Substitutions in a minibinder against a DUF7674 domain-containing protein

Target, a DUF7674 domain-containing protein from Microbacteriaceae: MRAWGGRTITKANFVLQLTQAVPEVESTVSEHLADYDELLVHLLMADLLRYATAAFADGRRDVTDRLLRFVDDSPAQGDSHIENAVSVSFVENFGAGKGETPAFLATWPDGLRADLKSQQDWRAT

Starting binder, a 90-residue minibinder: MKKELSKEEREEFLKVFEEYLDLIREYERAHKDVKDEVVEEDLEEAERMLEKAKKKLNNKEIDPDKAKQVIRVFRRIQRYAERELEEALQ

Folding the sequences together gives this model.
């Protein structure tokens, strides 16, 4: 596993790191915090999947790519709770939403696609 | 395309969320001696998620896609927790 120098993603800094990398999701984050009064990382991850799916369908490839890259970086530089939430609540939720197509999946970074493949193999057993 | 929950759908989601909250409490009681920080944190977050989603259902502040997403997120957390806790007991 490669470590990113000088960057650690935690629950405490997740929102700041996310909105710095992808300012476009600020309203999604604000809605989440207004609705739940805290960061529920698993639920926000599922909302980010919905956002990325919609952004891809709308042709906003730059936004989509930056969000996917941020989420893919989070396990490598995050604490175990963040890593768990990416796998369990972003990756594993793929396939339930409208617009989650093979073309969209083809844009996913290798780490996220490998995780999804592993989970799909598990569900088949 | 955004839909509102029917009365019947809302009642069904409320029942499911209550069942999931009961399941979390049952897991906590049954596995109180198992120490897994990630599982414990996931289950605590899931409990807060479900309680807050129930409140949103009662206030008619959640649409069907959001309610289904809460269910899917919980089921993924539950599956992860079941696997980890079962392995710890073996």
């Amino acid at each position: 596993m490669r470590a990113w120098g000088g960057r650690t993603i935690t629950k405490a800094n997740f929102v700041l790191q996310l909105t710095q990398a992808v300012p476009e999701v600020e309203s999604t984050v604000s809605e989440h915090l207004a609705d739940y009064d805290e960061l529920l990382v698993h639920l926000l991850m599922a909302d980010l999947l919905r956002y990325a799916t919609a952004a891809f369908a709308d042709g906003r490839r730059d936004v989509t790519d930056r969000l996917l890259r941020f989420v893919d970086d989070s396990p490598a530089q995050g604490d175990s709770h963040i890593e768990n939430a990416v796998s369990v609540s972003f990756v594993e939720n793929f396939g339930a939403g409208k617009g989650e197509t093979p073309a969209f999946l083809a844009t996913w970074p290798d780490g996220l696609r490998a995780d999804l493949k592993s989970q799909q193999d598990w569900r088949a057993t | 395309m955004k839909k509102e929950l029917s009365k019947e759908e809302r009642e069904e989601f409320l029942k499911v969320f209550e069942e999931y909250l009961d399941l979390i409490r049952e897991y906590e009681r049954a596995h109180k001696d198992v120490k897994d920080e990630v599982v414990e944190e996931d289950l605590e977050e899931a409990e807060r998620m479900l309680e807050k989603a129930k409140k949103k259902l009662n206030n008619k502040e959640i649409d069907p896609d959001k309610a289904k997403q809460v269910i899917r997120v919980f089921r993924r957390i539950q599956r992860y927790a079941e696997r980890e806790l079962e392995e710890a007991l073996q």

All structures and binding effects described here are computed predictions, not experimental findings.

Trial 1. Predicted binding after R48Y and Y80V was sharply reduced from that of the starting binder, which remained the reference. Binder R48, in helix 2, had formed a salt bridge with target E38, while Y80, in helix 3, lay against target N84 and V88. Tyrosine cannot supply that charge, and valine covers less surface than an aromatic ring. The variant could not be placed reliably on the target, and either substitution may have been responsible.

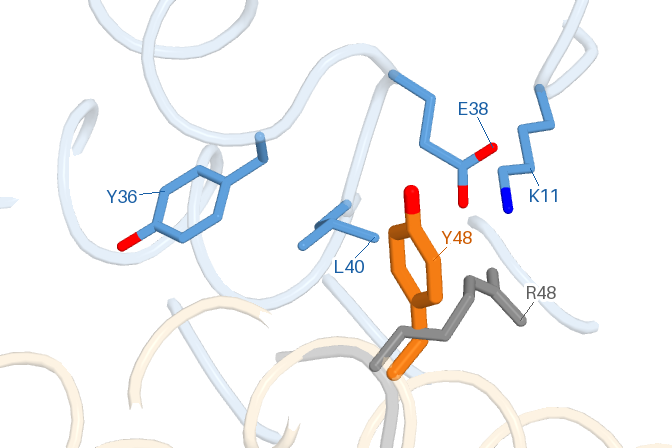
R48Y with target K11, Y36, E38 and L40; close-ups show the old side chain in gray, the new one in orange and target residues in blue. Here and below, any dashes link polar atoms that lie close in one sampled model; the text goes by what most predictions agree on, which may be fewer bonds.

Trial 2. Carrying A53M and I77K, the modelled complex appeared far less stable than the reference, and its arrangement was uncertain. Binder A53, in helix 2, had made no consistent target contact, whereas I77, in helix 3, rested against target H42. Placing a charge at that nonpolar contact could have been costly, but so could the added bulk at 53.

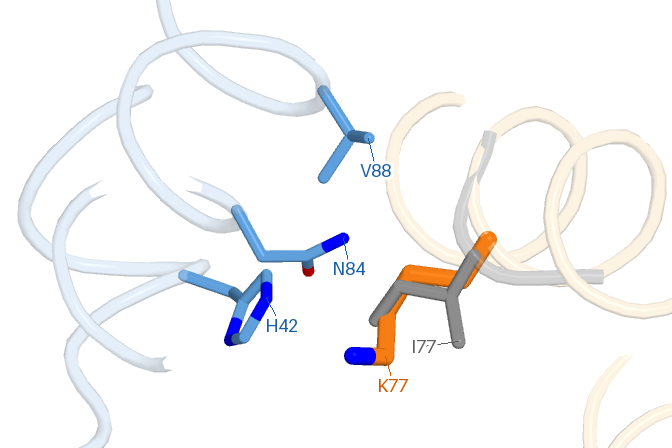
I77K with target H42, N84 and V88.

Trial 3. With K66P, the predicted association seemed to deteriorate greatly. The lysine, in binder helix 3, had only grazed target E31, and the proline only grazed target Y36. Elsewhere some contacts formed, while binder R48 and Y80 lost their packing against target E38 and V88, respectively. Proline lacks a backbone amide hydrogen and restricts the chain, so it may have distorted the helix.

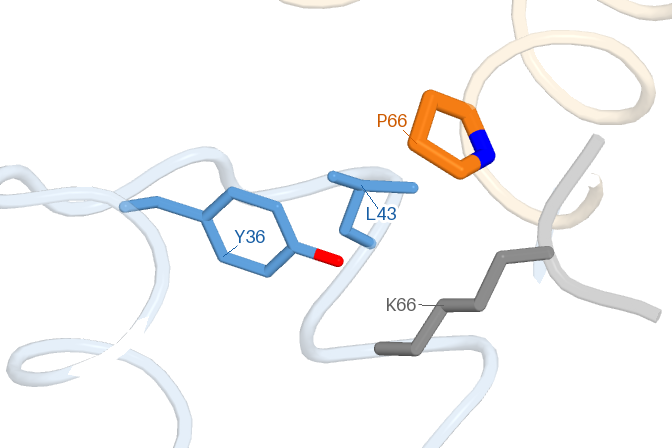
K66P with target Y36 and L43, the old binder laid onto the new pose.

Trial 4. The variant with V38L and R76L was about level with the reference in predicted affinity and was not kept. In binder helix 2, position 38 traded packing against target N84 for a faint contact with target S80. In helix 3, L76 gave up the arginine's salt bridge to target E92 but lay against target V88, E92 and N93, and it removed a positive charge near target R123. Gains and losses may have cancelled.

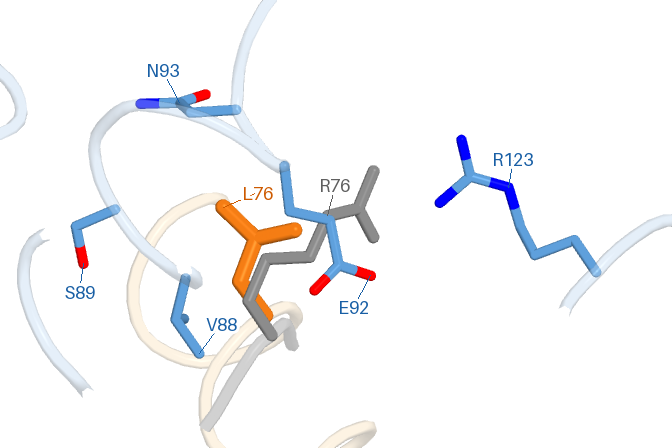
R76L with target V88, S89, E92, N93 and R123.

Trial 5. Predicted binding with R72I and V73L worsened markedly. Both positions lie in binder helix 3. R72 had reached target A96, but the shorter isoleucine found no lasting partner. V73 had sat against target H42, whereas leucine met target L43 and S89 instead. Lost reach at 72 or a poorer fit at 73 could explain the result.

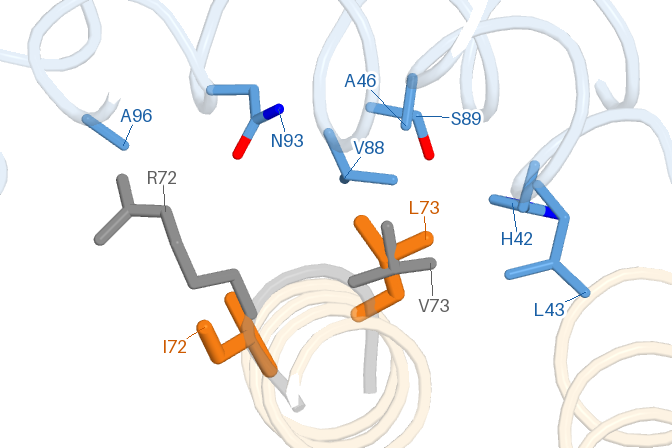
V73L and R72I with target H42, L43, A46, V88, S89, N93 and A96.

Trial 6. For predicted binding, R72Q with I77L was very harmful, and no dependable binding arrangement emerged. Glutamine shortened and neutralized the side chain that had reached target A96. Leucine kept position 77 nonpolar but moved its branch point, perhaps spoiling the fit against target H42. The two effects could not be separated.

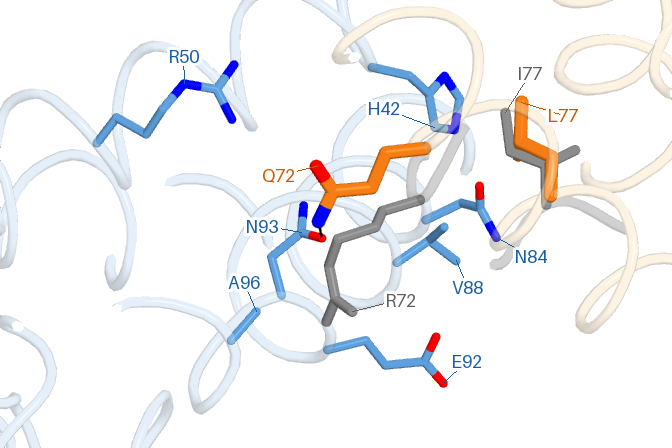
I77L and R72Q with target H42, R50, N84, V88, E92, N93 and A96.

Trial 7. Predicted binding after K56L was reduced. Binder K56, in helix 2, had lain along target D35 and Y36 and formed a salt bridge with D35. Leucine kept only the contact with Y36, and the bridge from binder R76 to target E92 also disappeared. This single substitution suggested that nonpolar contact at 56 did not make up for the lost charge pairing.

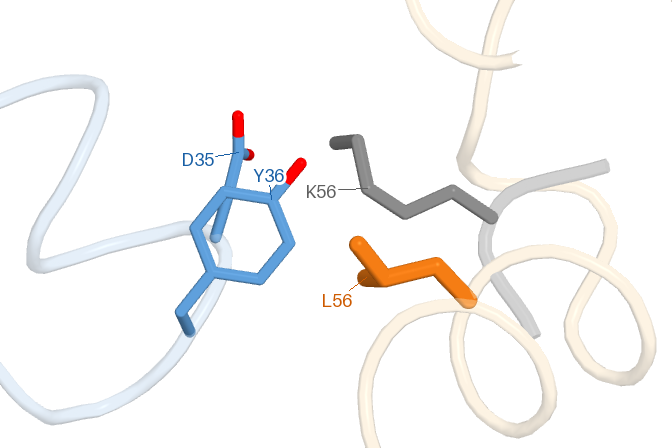
K56L with target D35 and Y36.

Trial 8. Carrying A53L and V73L, the computed complex appeared much less stable than the reference and had no well-defined geometry. Both substitutions enlarged small binder side chains, one without a regular target partner and one adjoining target H42. Crowding was a plausible cause, although neither this trial nor trial 5 tested V73L alone.

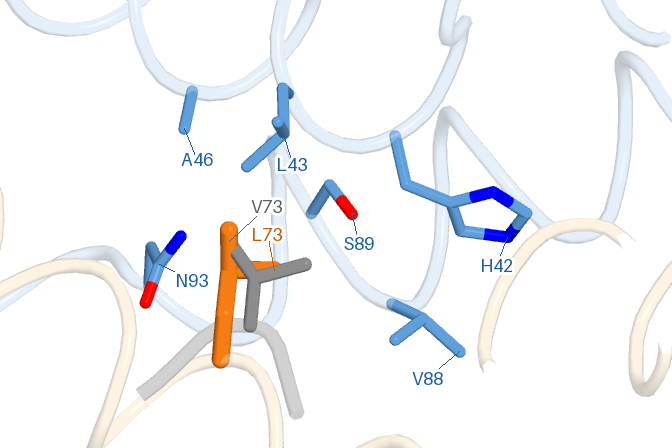
V73L with target H42, L43, A46, V88, S89 and N93.

Trial 9. With K52F, the predicted association seemed to weaken severely, leaving the binder's placement unresolved. K52, in binder helix 2, had lain against target Y36, donated a hydrogen bond to its backbone and formed a salt bridge with target E38. Phenylalanine can make neither polar interaction, which probably made it a poor match for this acidic stretch of the target.

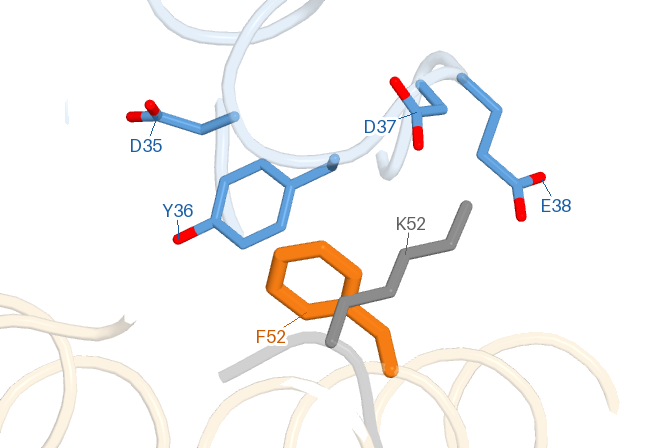
K52F with target D35, Y36, D37 and E38.

Trial 10. The R76E variant showed a large loss of predicted affinity. Glutamate still touched target E92, but the salt bridge and the contact with target V88 were gone. Leucine had also removed that bridge in trial 4, without an overall penalty for that pair. The likelier problem was therefore the new negative charge beside E92.

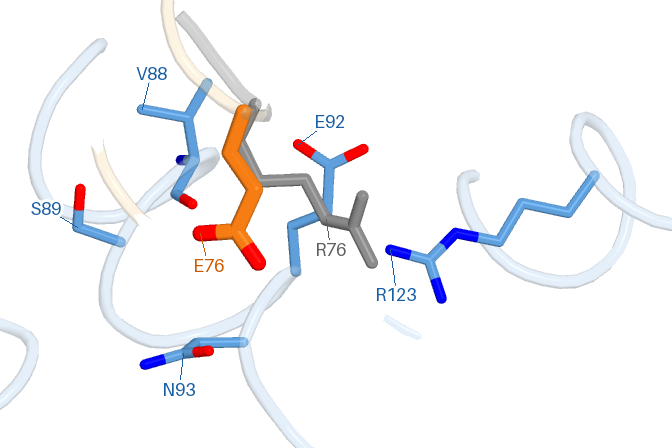
R76E with target V88, S89, E92, N93 and R123.

Trial 11. Predicted binding with R48N held about steady, and the reference was retained. Asparagine only brushed target E38 and L40, giving up the salt bridge to E38 but also removing a positive charge near target K11. These effects may have offset each other. The bridge thus seemed dispensable, which pointed to the bulk of tyrosine, or to Y80V, as the difficulty in trial 1.

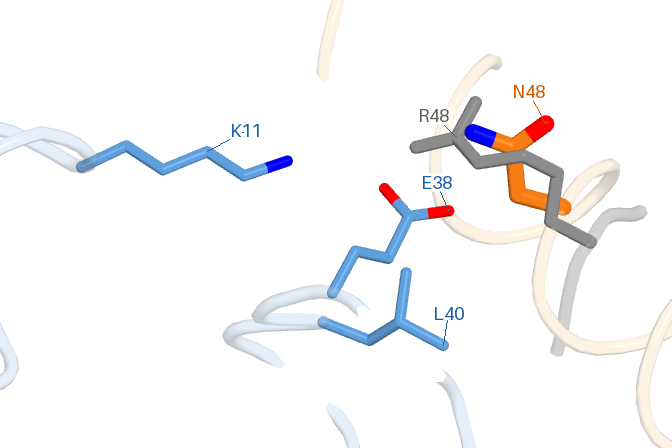
R48N with target K11, E38 and L40.

Trial 12. For predicted binding, K56L with D65G was strongly detrimental, and the variant could not be positioned with confidence. Leucine again removed the charge that had paired with target D35. Binder D65, in helix 3, had no persistent target contact, but glycine tends to destabilize helices. That may explain why the pair fared worse than K56L alone.

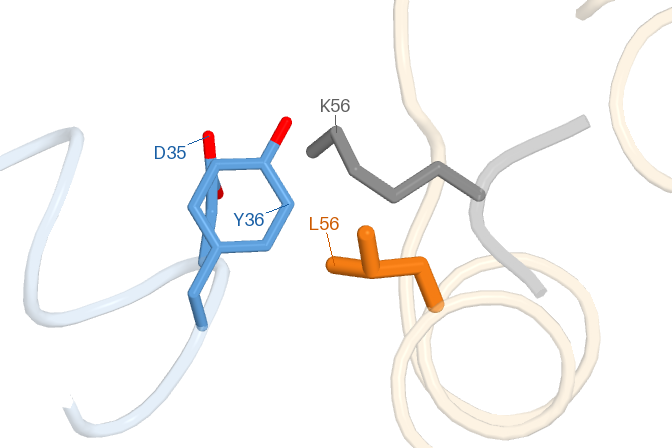
K56L with target D35 and Y36.

Trial 13. Predicted binding after K66E was improved, and this variant became the reference. The residue's own contacts did not explain the gain, since glutamate replaced a marginal contact with target E31 by a like-charge approach to target D35. The benefit may have been indirect. Binder Q69 gained a hydrogen bond to the backbone of target A46, binder M49 met target L40, and binder R79 met target R123.

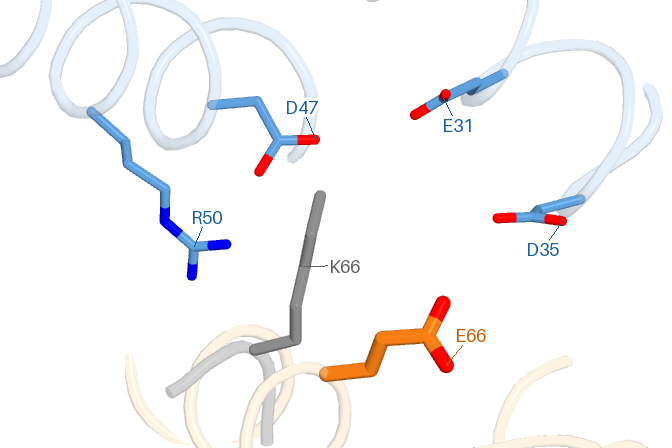
K66E with target E31, D35, D47 and R50.

Trial 14. Carrying K56R, the modelled complex appeared about as stable as the K66E reference, so the lysine stayed. Arginine preserved the salt bridge to target D35, lay against target D35 and Y36, and added a hydrogen bond to Y36. Taken with trial 7, this suggested that positive charge mattered more at 56 than additional contacts.

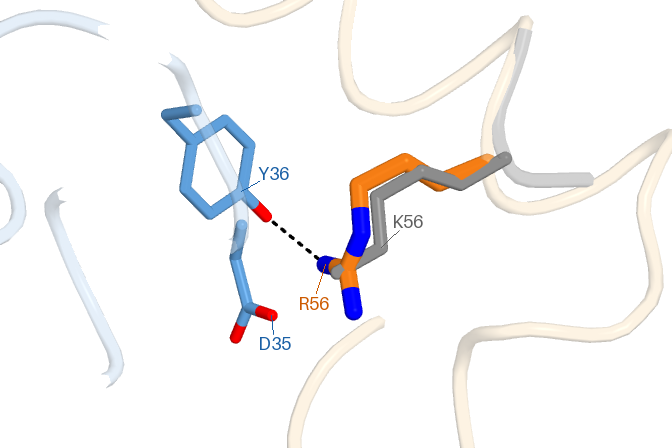
K56R with target D35 and Y36.

Trial 15. With E66I, the predicted association seemed to decline steeply. Isoleucine removed the like charge near target D35 and reached target L43, both apparently favorable changes. However, binder Q69 lost its hydrogen bond to the target A46 backbone, while binder V38 and D42 lost their packing against target N84 and H42, respectively. The new nonpolar contact may have come at the price of a shifted interface.

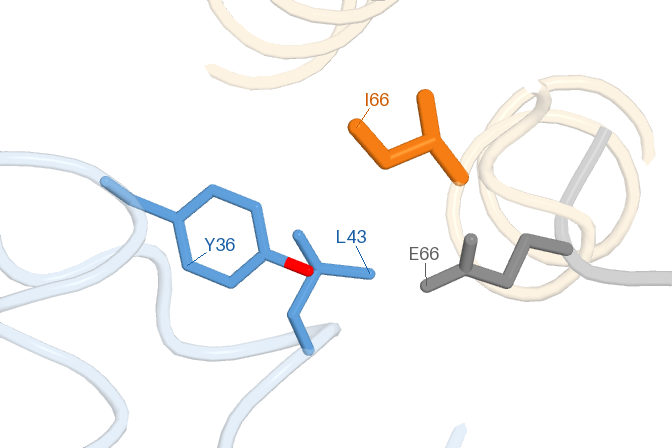
E66I with target Y36 and L43, the old binder laid onto the new pose.

Trial 16. The variant with A53S and R76L gained predicted affinity and became the reference. Alanine had scarcely reached target Y36, whereas serine hydrogen-bonded to it with little added bulk. In the K66E background, R76 had already lacked its salt bridge. Leucine kept the contacts with target E92 and N93, lost that with V88, and removed the like charge near target R123. Binder R72 also gained a hydrogen bond to target N93. Either substitution, or both, could have supplied the benefit.

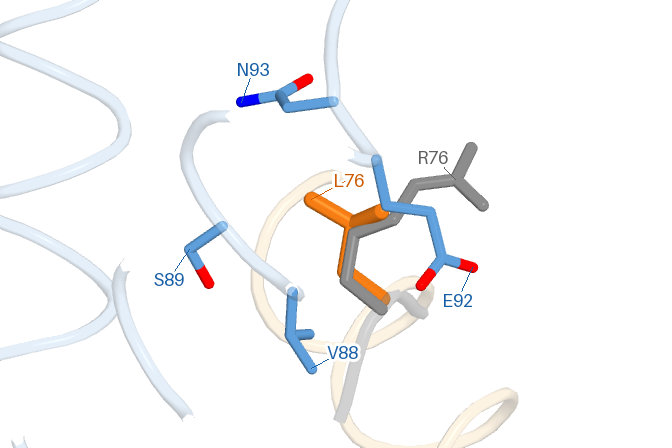
R76L with target V88, S89, E92 and N93.

Trial 17. Predicted binding with E41R and K56V worsened greatly. In binder helix 2, R41 kept the glutamate's contact with target H81 and added a salt bridge to target D79. V56 touched target D35 and Y36 but could not pair with the D35 charge. Binder D42 also lost its hold on target H42. The decline fitted a preference for positive charge at 56, though E41R may have contributed despite its new bridge.

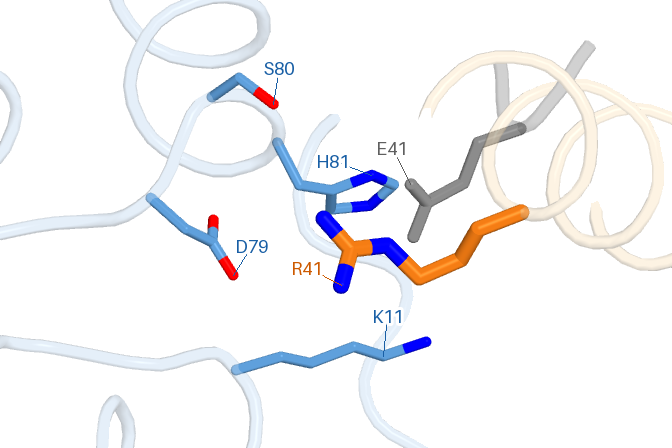
E41R with target K11, D79, S80 and H81.

Trial 18. For predicted binding, S53D with V73A was highly unfavorable, and the model gave no trustworthy placement. Binder S53 had hydrogen-bonded to target Y36, and aspartate brought a negative charge toward an already acidic stretch. Alanine shortened the side chain that had rested against target H42 and L43. Repulsion, lost packing or both may have been the cause.

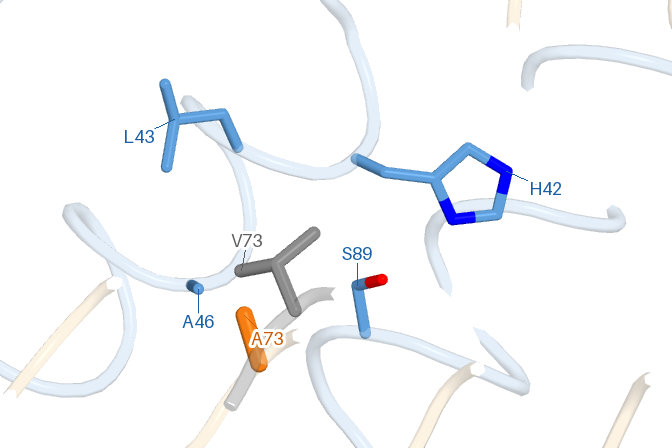
V73A with target H42, L43, A46 and S89, the variant laid onto the earlier design's pose.

The best design was that of trial 16, carrying A53S, K66E and R76L. It was predicted to bind far better than the starting binder, and its interface was modelled with confidence.

Final binder: MKKELSKEEREEFLKVFEEYLDLIREYERAHKDVKDEVVEEDLEEAERMLEKSKKKLNNKEIDPDEAKQVIRVFRLIQRYAERELEEALQ

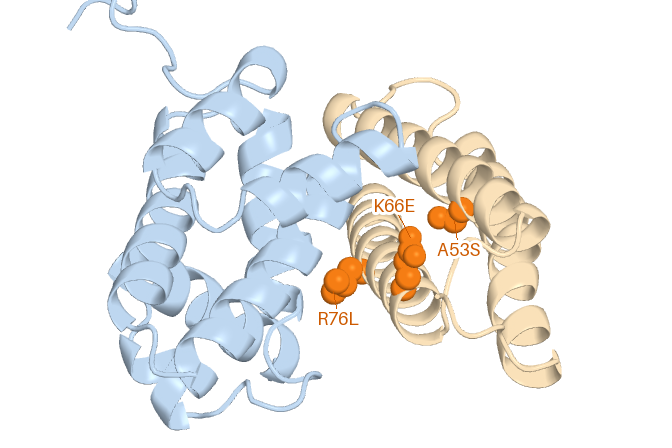
The whole final complex, with the target in pale blue, the binder in pale orange and the side chains that differ from the start as orange spheres.

For this target, the predictions favored a polar face on binder helix 2. In the best design, binder D42 and E45 hydrogen-bonded to target H42 and H81, E45 also bonded to the target backbone at V41 and H42, and M49 covered target L40 and L43. None of these binder positions was varied. The acidic stretch from target D35 to E38 favored lysine at binder 52, where it paired with target D37 in the final model, and lysine or arginine at 56. A small hydrogen-bonding serine suited 53, and the charge at 48 was optional.

On binder helix 3, the predictions favored keeping V73 and I77 against target H42, Y80 against target N84 and V88, and R72 beside target N93, although these were varied only in paired substitutions. Binder Q69 bonded to target A46 and D47, while R79 and R83 paired with target E92. With those two arginines present, leucine suited position 76, and glutamate was the best residue tried at 66.

The clearest things to avoid, as predicted by single substitutions, were phenylalanine at binder 52, leucine at 56, proline or isoleucine at 66, and glutamate at 76. Paired substitutions also cautioned, less firmly, against bulky or acidic residues at 53, glycine at 65, and resizing the valine at 73.